The target was the protein NrdI.

Target sequence: MGLIVYYSSATGNTEYFVSQLDQRLFKIDKKKPSMLVDEPYVLVVPTYADGEGKMAVPKAVIRFLNEDENRKLIRGVIGGGNRNFGRYYSLASKIIAEKCFVPCLYRFELRGTEEDIICVKKGLERFWKQLV

Starting nanobody, numbered sequentially rather than by an antibody scheme: EVQLVESGGGVVQPGRSLRLSCAASGFTISDSYMHWVRQAPGKGLEWIGNIWIEGDTDYNPSLKSLVTISRDDSTNTLYLQMNSLRAEDTAIYYCARAGGGAGYFALGGGSSVSWGKGTLVTVSS

A model of the two together, with the target as the first chain:
Amino acid sequence: MGLIVYYSSATGNTEYFVSQLDQRLFKIDKKKPSMLVDEPYVLVVPTYADGEGKMAVPKAVIRFLNEDENRKLIRGVIGGGNRNFGRYYSLASKIIAEKCFVPCLYRFELRGTEEDIICVKKGLERFWKQLV
Amino acid sequence: EVQLVESGGGVVQPGRSLRLSCAASGFTISDSYMHWVRQAPGKGLEWIGNIWIEGDTDYNPSLKSLVTISRDDSTNTLYLQMNSLRAEDTAIYYCARAGGGAGYFALGGGSSVSWGKGTLVTVSS
């Protein structure tokens, strides 16, 4: 068992997904800019798009990752998205993976399927064991 | 029937480049999430990267500067280009088709996965 840090938009899709993972959860709260974690974590993030798709990473997630202590502890990212966005599908997780030098561990649509939950639960179990 | 056949492995000297191929049959590779994975002797599986249905790629960040994944839809073939090979790159290299999802975890159970037989790359002087 390990720590999942997540952001969930008004749709609640990401919160629905992570609530099924049987992991410790830390929700990024856009009203609390000085949020710090003290252990390694996996970030679960939806793609946030304005009307043009340019704002792919939610601002609250950017602020969280701008804290050096939080940035040093990210170990991977899981993205939520919608295939109807085409090339913007799960773009937030791709941007974060590149900027933080961590793997994109999984991508799911909307609130995720039962298969998605099974894959991520098993993947996290192995992933936590590989961290030292 | 779904089949994946890797080729292009062999013995290479450190510092050289090598391109692996994965010939697919029984499905269209552009309709699936396709992955490259390797296993060094005595080690677990290490994910290299994947290519999306739309053609975008994800990579293991420790390998991103050394590898490139591409595909040729007209020949239904997946490729792995590897550069500046080192002894630690010695491994059996597999291609895989995931039934759902993209990224590192997509191969770890819970979804239908088709695997190739693998091709051995040995990096030795």
């Amino acid at each position: 068992m390990g720590l999942i840090v997540y952001y969930s938009s008004a749709t609640g899709n990401t919160e629905y997904f992570v609530s099924q993972l049987d992991q410790r959860l830390f929700k990024i709260d856009k009203k609390k800019p000085s949020m710090l974690v003290d252990e390694p974590y996996v970030l679960v993030v939806p793609t946030y798009a304005d009307g043009e798709g340019k704002m792919a990473v939610p601002k609250a997630v950017i602020r969280f990752l701008n804290e050096d202590e939080n940035r040093k502890l990210i170990r991977g990212v899981i993205g939520g998205g919608n295939r109807n966005f085409g090339r913007y599908y799960s773009l937030a997780s791709k941007i974060i993976a590149e900027k933080c030098f961590v793997p994109c561990l999984y991508r799911f649509e909307l609130r995720g399927t039962e298969e998605d939950i099974i894959c991520v639960k098993k993947g996290l179990e192995r992933f936590w064991k590989q961290l030292v | 029937e779904v089949q994946l056949v890797e080729s292009g492995g062999g013995v290479v000297q450190p510092g050289r480049s090598l391109r692996l191929s994965c010939a697919a049959s029984g499905f269209t590779i552009s309709d699936s999430y396709m992955h490259w994975v390797r296993q060094a002797p005595g080690k677990g599986l290490e994910w290299i990267g994947n290519i999306w249905i739309e053609g975008d790629t994800d990579y293991n960040p420790s390998l991103k500067s050394l590898v490139t994944i591409s595909r040729d839809d007209s020949t239904n073939t997946l490729y792995l280009q590897m550069n500046s090979l080192r002894a630690e790159d010695t491994a059996i290299y597999y291609c895989a088709r995931a039934g759902g999802g993209a990224g590192y975890f997509a191969l770890g159970g819970g979804s239908s996965v088709s695997w190739g037989k693998g091709t051995l790359v040995t990096v030795s002087s």

All structures and binding outcomes described here were computed, not measured.

## Candidate 1

The binder mutations Ile53 to Pro in CDR2 and Phe105 to Leu in CDR3 were predicted to reduce affinity. Proline restricts the backbone, and leucine replaces an aromatic ring with a smaller aliphatic group. Neither this candidate nor the starting nanobody could be placed reliably on NrdI, so contacts offered no explanation.

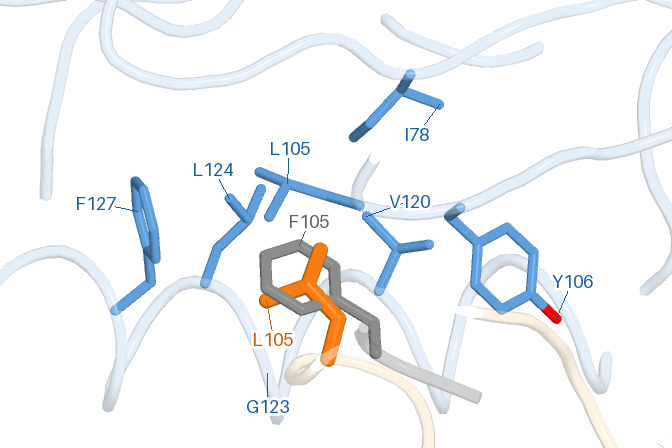
Binder Phe105 (gray) to Leu (orange), with target residues including Ile78, Leu105 and Phe127 in blue. Each close-up shows one of several predicted models, with close polar atoms joined by dashes; only those that persist from model to model count as bonds in the text.

## Candidate 2

Pairing Phe105 to Leu with Tyr33 to Trp in CDR1 left predicted binding about the same. The binding mode was still uncertain, and the starting nanobody remained the working design.

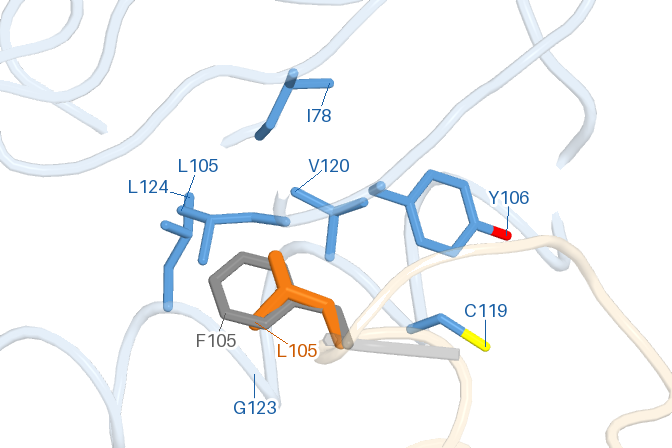
Binder Phe105 to Leu, with target Ile78, Tyr106, Val120 and Leu124.

## Candidate 3

With Ala102 to Tyr and Ser111 to Leu, the nanobody was predicted to bind worse. Both mutations added bulk to CDR3 without producing a well-defined complex, and neither was kept.

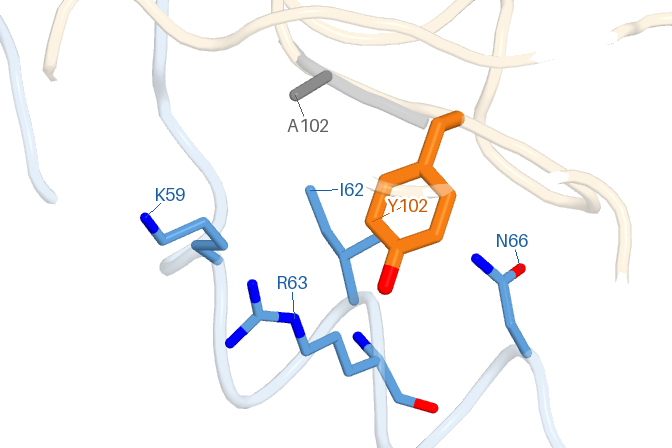
Binder Ala102 to Tyr near target Lys59, Ile62, Arg63 and Asn66, with the old binder overlaid on the new pose.

## Candidate 4

Gly103 to Thr and Gly110 to Leu, both in CDR3, had a negative predicted effect. Replacing glycines limits the shapes a loop can adopt, but without a trustworthy placement the cause remained unknown.

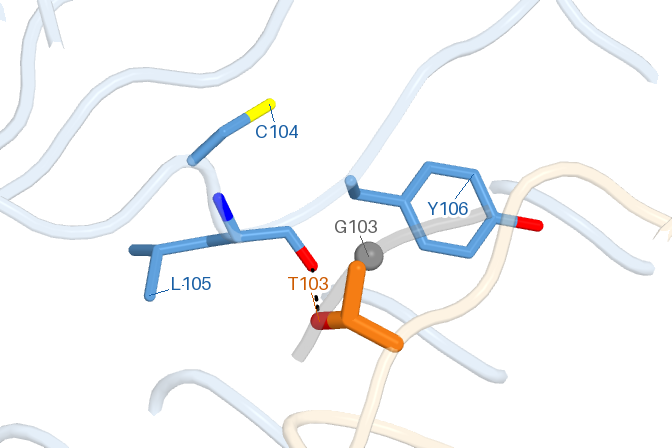
Binder Gly103 to Thr, with target Cys104, Leu105 and Tyr106.

## Candidate 5

Gly100 to Pro and Gly108 to Leu, also in CDR3, were expected to enhance affinity greatly. A defined interface now emerged. Binder Pro100 rested against Glu115 and Cys119 on a target helix, while Leu108 met target Phe127 and formed a backbone hydrogen bond to target Arg126.

A less flexible loop with more nonpolar surface plausibly suited this helix, although the contributions of the two mutations could not be separated. This became the working design.

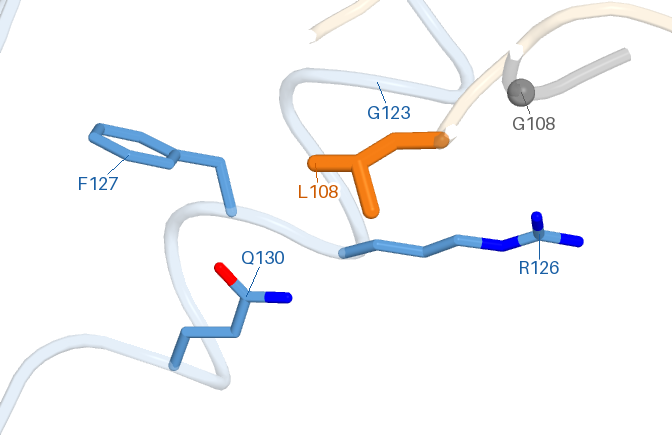
Binder Gly108 to Leu, with target Gly123, Arg126, Phe127 and Gln130.

## Candidate 6

Asp56 to Glu in CDR2 and Gly110 to Leu in CDR3 were predicted to destabilize the complex severely. Binder Asp56 had formed salt bridges with target Lys94 and Arg107, and Gly110 had grazed target Cys119. The mutant could not be positioned with confidence. Glutamate preserves the charge but reaches farther, so either altered salt-bridge geometry or the bulk of leucine might have been responsible.

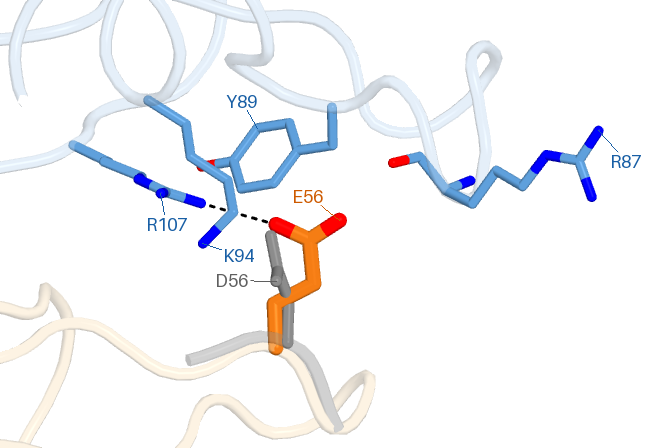
Binder Asp56 to Glu, with target Arg87, Tyr89, Lys94 and Arg107.

## Candidate 7

The CDR3 mutations Phe105 to Tyr and Leu108 to Glu were expected to give a much weaker binder. Binder Phe105 had occupied a hydrophobic patch formed by target Ile78, Leu105, Tyr106, Val120, Gly123, Leu124 and Phe127, with binder Leu108 also covering Phe127. No dependable pose survived. A hydroxyl and a carboxylate are both costly to bury without polar partners, which probably made them poor matches for this surface.

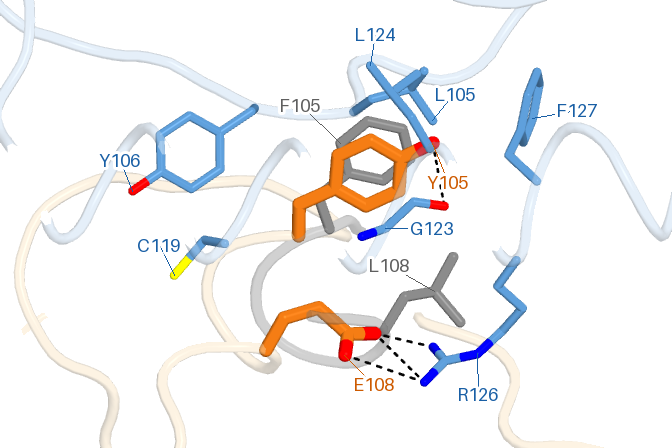
Binder Phe105 to Tyr and Leu108 to Glu, with target Tyr106, Leu124, Arg126 and Phe127.

## Candidate 8

When Phe105 to Tyr came with Gly103 to Phe, the predicted effect was strongly negative. Binder Gly103 had lain lightly against target Cys104, Leu105 and Tyr106, where there may have been little room for a ring. The tyrosine hydroxyl may also have disturbed the hydrophobic patch, but the new placement was too uncertain to tell.

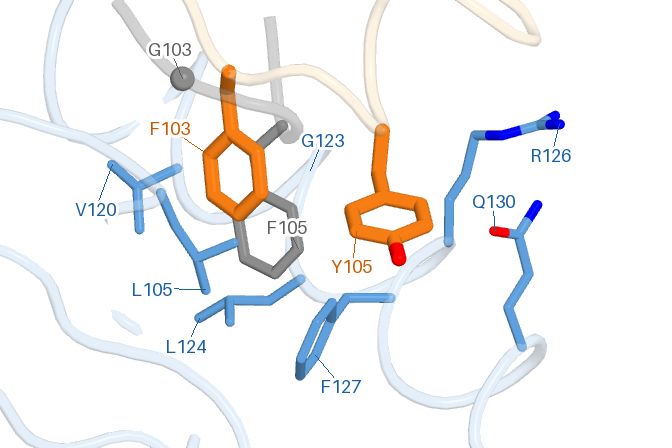
Binder Phe105 to Tyr and Gly103 to Phe near target Leu105, Leu124 and Phe127, with the old binder overlaid on the new pose.

## Candidate 9

Ala102 to Tyr and Gly103 to Met were expected to reduce affinity sharply. Binder Ala102 had shared a main-chain hydrogen bond with target Arg107, a strand residue. Such bonds require the chains to approach closely, which large side chains may have prevented. The binding mode became unclear, and candidate 5 remained the working design.

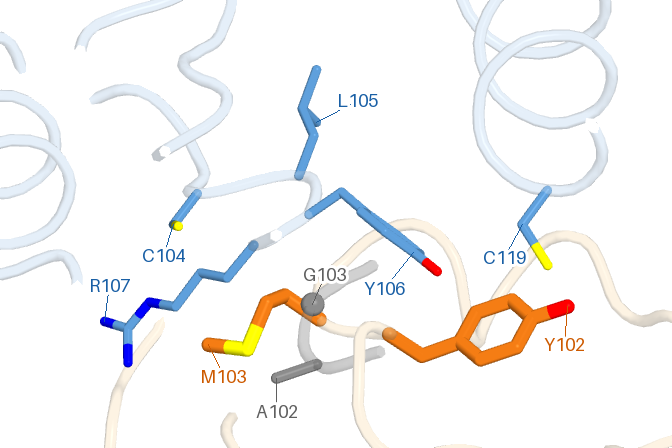
Binder Gly103 to Met and Ala102 to Tyr, with target Cys104, Leu105, Tyr106 and Arg107.

## Candidate 10

Carrying Pro100 to Tyr and Phe105 to Leu, the nanobody was predicted to bind far better. Binder Tyr100 kept the contact with target Glu115, exchanged Cys119 for Asp116, and hydrogen-bonded to target Thr113 and Asp116. Binder Leu105 retained the hydrophobic patch, apart from Val120, along with a main-chain hydrogen bond to the target's own Leu105. Binder Ala106 also settled against target Tyr106.

Tyrosine may have suited the polar end of the helix, and leucine may have let the loop seat differently. Leucine had brought no predicted gain in candidates 1 and 2, so any benefit probably depended on context. Both mutations entered the working design.

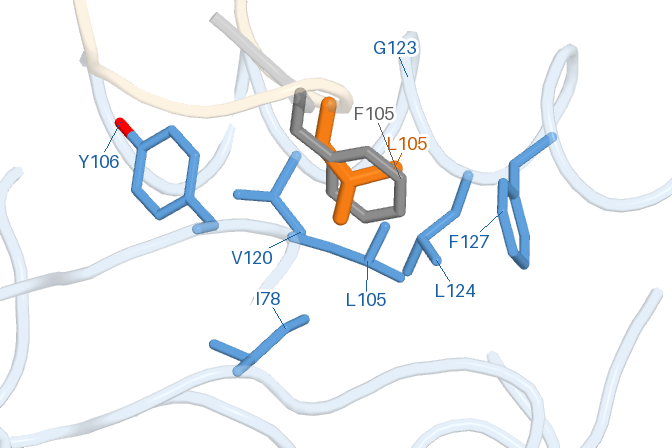
Binder Phe105 to Leu, with target Ile78, Leu105, Val120, Leu124 and Phe127.

## Candidate 11

Asp58 to Tyr in CDR2 and Gly110 to Met in CDR3 had an essentially neutral predicted effect. Binder Tyr58 stayed against target Pro103 and Cys104 and reached Ala97, but lost aspartate's hydrogen bond to the Cys104 backbone. Met110 made fuller contact with target Cys119 than glycine had.

Elsewhere, binder Tyr33 gained a hydrogen bond to target Arg107, while Trp52 left target Tyr106. Binder Glu54 and Asp56 lost their respective salt bridges to target Arg83 and Arg107. Gains and losses apparently cancelled, and the working design was unchanged.

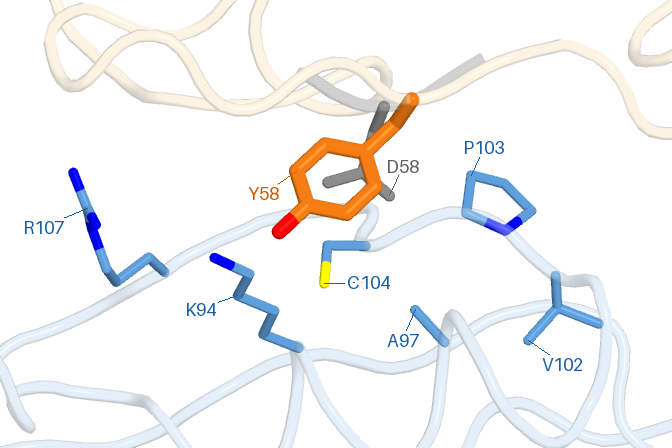
Binder Asp58 to Tyr, with target Ala97, Pro103 and Cys104.

## Candidate 12

The CDR3 mutations Ala102 to Gly and Gly109 to Ala were predicted to stabilize the complex. Binder Gly109 had only skimmed the target helix, whereas alanine sat against its Cys119 and Lys122. Position 102 remained a marginal contact, but neighbouring Gly101 gained backbone hydrogen bonds to target Tyr106 and Arg107.

Binder Tyr100 meanwhile lost its hydrogen bonds to target Thr113 and Asp116, suggesting that they were dispensable. Flexibility at 102 and a small nonpolar group at 109 may together have improved the fit. This became the working design.

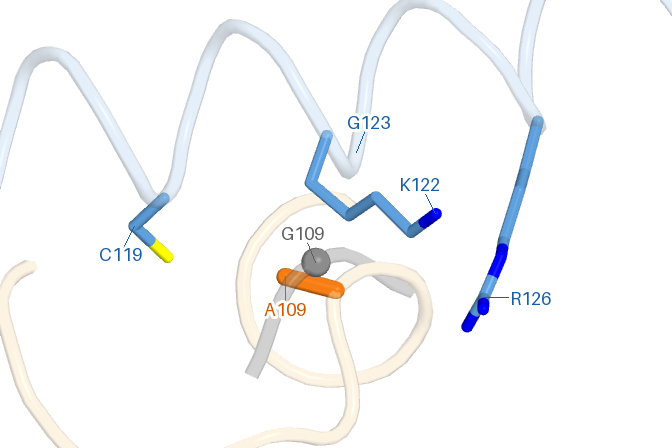
Binder Gly109 to Ala, with target Cys119, Lys122, Gly123 and Arg126.

## Candidate 13

With Trp52 to Gln in CDR2 and Gly110 to Tyr in CDR3, the candidate was expected to be a much weaker binder. Trp52 had spanned target Cys104, Tyr106 and Arg107, whereas glutamine merely brushed Arg107. Binder Trp47 also lost target Pro103, and Glu54 lost its salt bridge to target Arg107.

Tyr110 met target Cys119 and hydrogen-bonded to Glu115, and binder Asp58 gained salt bridges to target Lys94 and Arg107. These additions apparently could not replace the broad aromatic surface, and the pair was discarded.

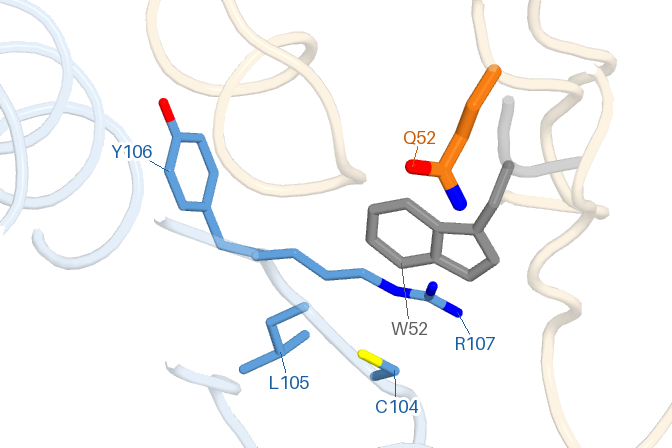
Binder Trp52 to Gln, with target Cys104, Leu105, Tyr106 and Arg107.

## Candidate 14

For Gly102 to Ile and Leu108 to Glu, the predicted effect was large and negative. Binder Gly102 had made glancing contact with target Leu105 and Tyr106, and Leu108 had lain against target Arg126 and Phe127. The mutant had no reliable placement. Branched isoleucine may have constrained the loop, while glutamate, as in candidate 7, probably suited Phe127 poorly despite the adjacent arginine.

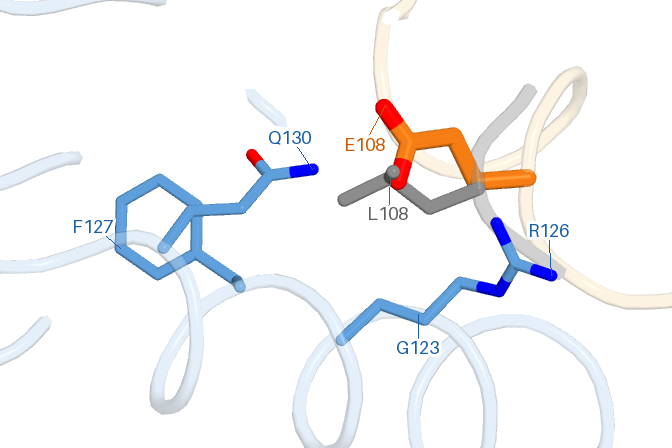
Binder Leu108 to Glu, with target Gly123, Arg126, Phe127 and Gln130.

## Candidate 15

Gly101 to Asp and Tyr104 to Thr in CDR3 were predicted to make binding far worse. Binder Asp101 formed a salt bridge with target Arg83, but glycine's backbone hydrogen bonds to target Tyr106 and Arg107 disappeared. Thr104 still touched target Leu105, yet lacked tyrosine's contact with Phe127 and hydrogen bond to Gln130.

The main-chain bond to target Leu105 moved from binder position 104 to 103, and binder Tyr100 and Ala106 lost contacts, suggesting that the loop had shifted. Neither mutation was kept.

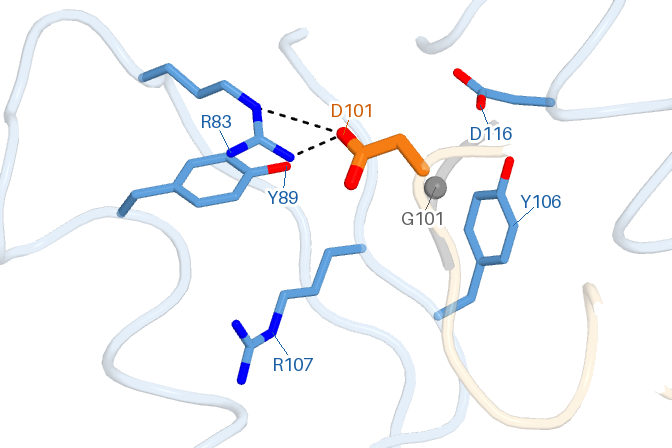
Binder Gly101 to Asp, with target Arg83, Tyr106 and Arg107.

## What the predictions favored

Candidate 12 was the best design overall and was predicted to bind far better than the start. It carried Gly100 to Tyr, Ala102 to Gly, Phe105 to Leu, Gly108 to Leu and Gly109 to Ala.

Final sequence: EVQLVESGGGVVQPGRSLRLSCAASGFTISDSYMHWVRQAPGKGLEWIGNIWIEGDTDYNPSLKSLVTISRDDSTNTLYLQMNSLRAEDTAIYYCARAGYGGGYLALLAGSSVSWGKGTLVTVSS

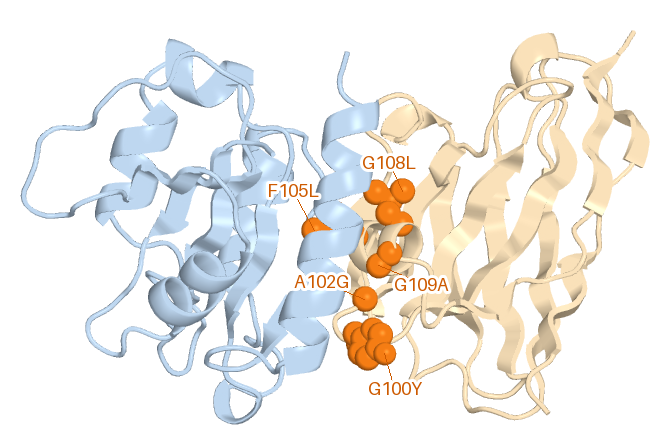
The final complex, with NrdI pale blue, the binder pale orange and side chains differing from the start as orange spheres.

The predictions favored a CDR3 that covered the hydrophobic surface around target Leu105, Leu124 and Phe127, using an aromatic residue at binder position 104 and leucines at 105 and 108. Binder Tyr100 and the small Ala109 extended contact along the helix. Glycines at 101 to 103 probably helped the loop pair with the target backbone. Outside CDR3, the favored arrangement had a broad aromatic at 52, acidic residues at 54 and 56 facing target Arg83, Lys94 and Arg107, and Asp58 with framework Trp47 and Pro61 around target Pro103.

Because mutations came in pairs, each single-position preference remained an inference. With that caution, the predictions argued against bulk at binder positions 101 to 103, a hydroxyl at 105, a negative charge at 108, and smaller polar replacements for Trp52 or Tyr104, even when new salt bridges appeared elsewhere.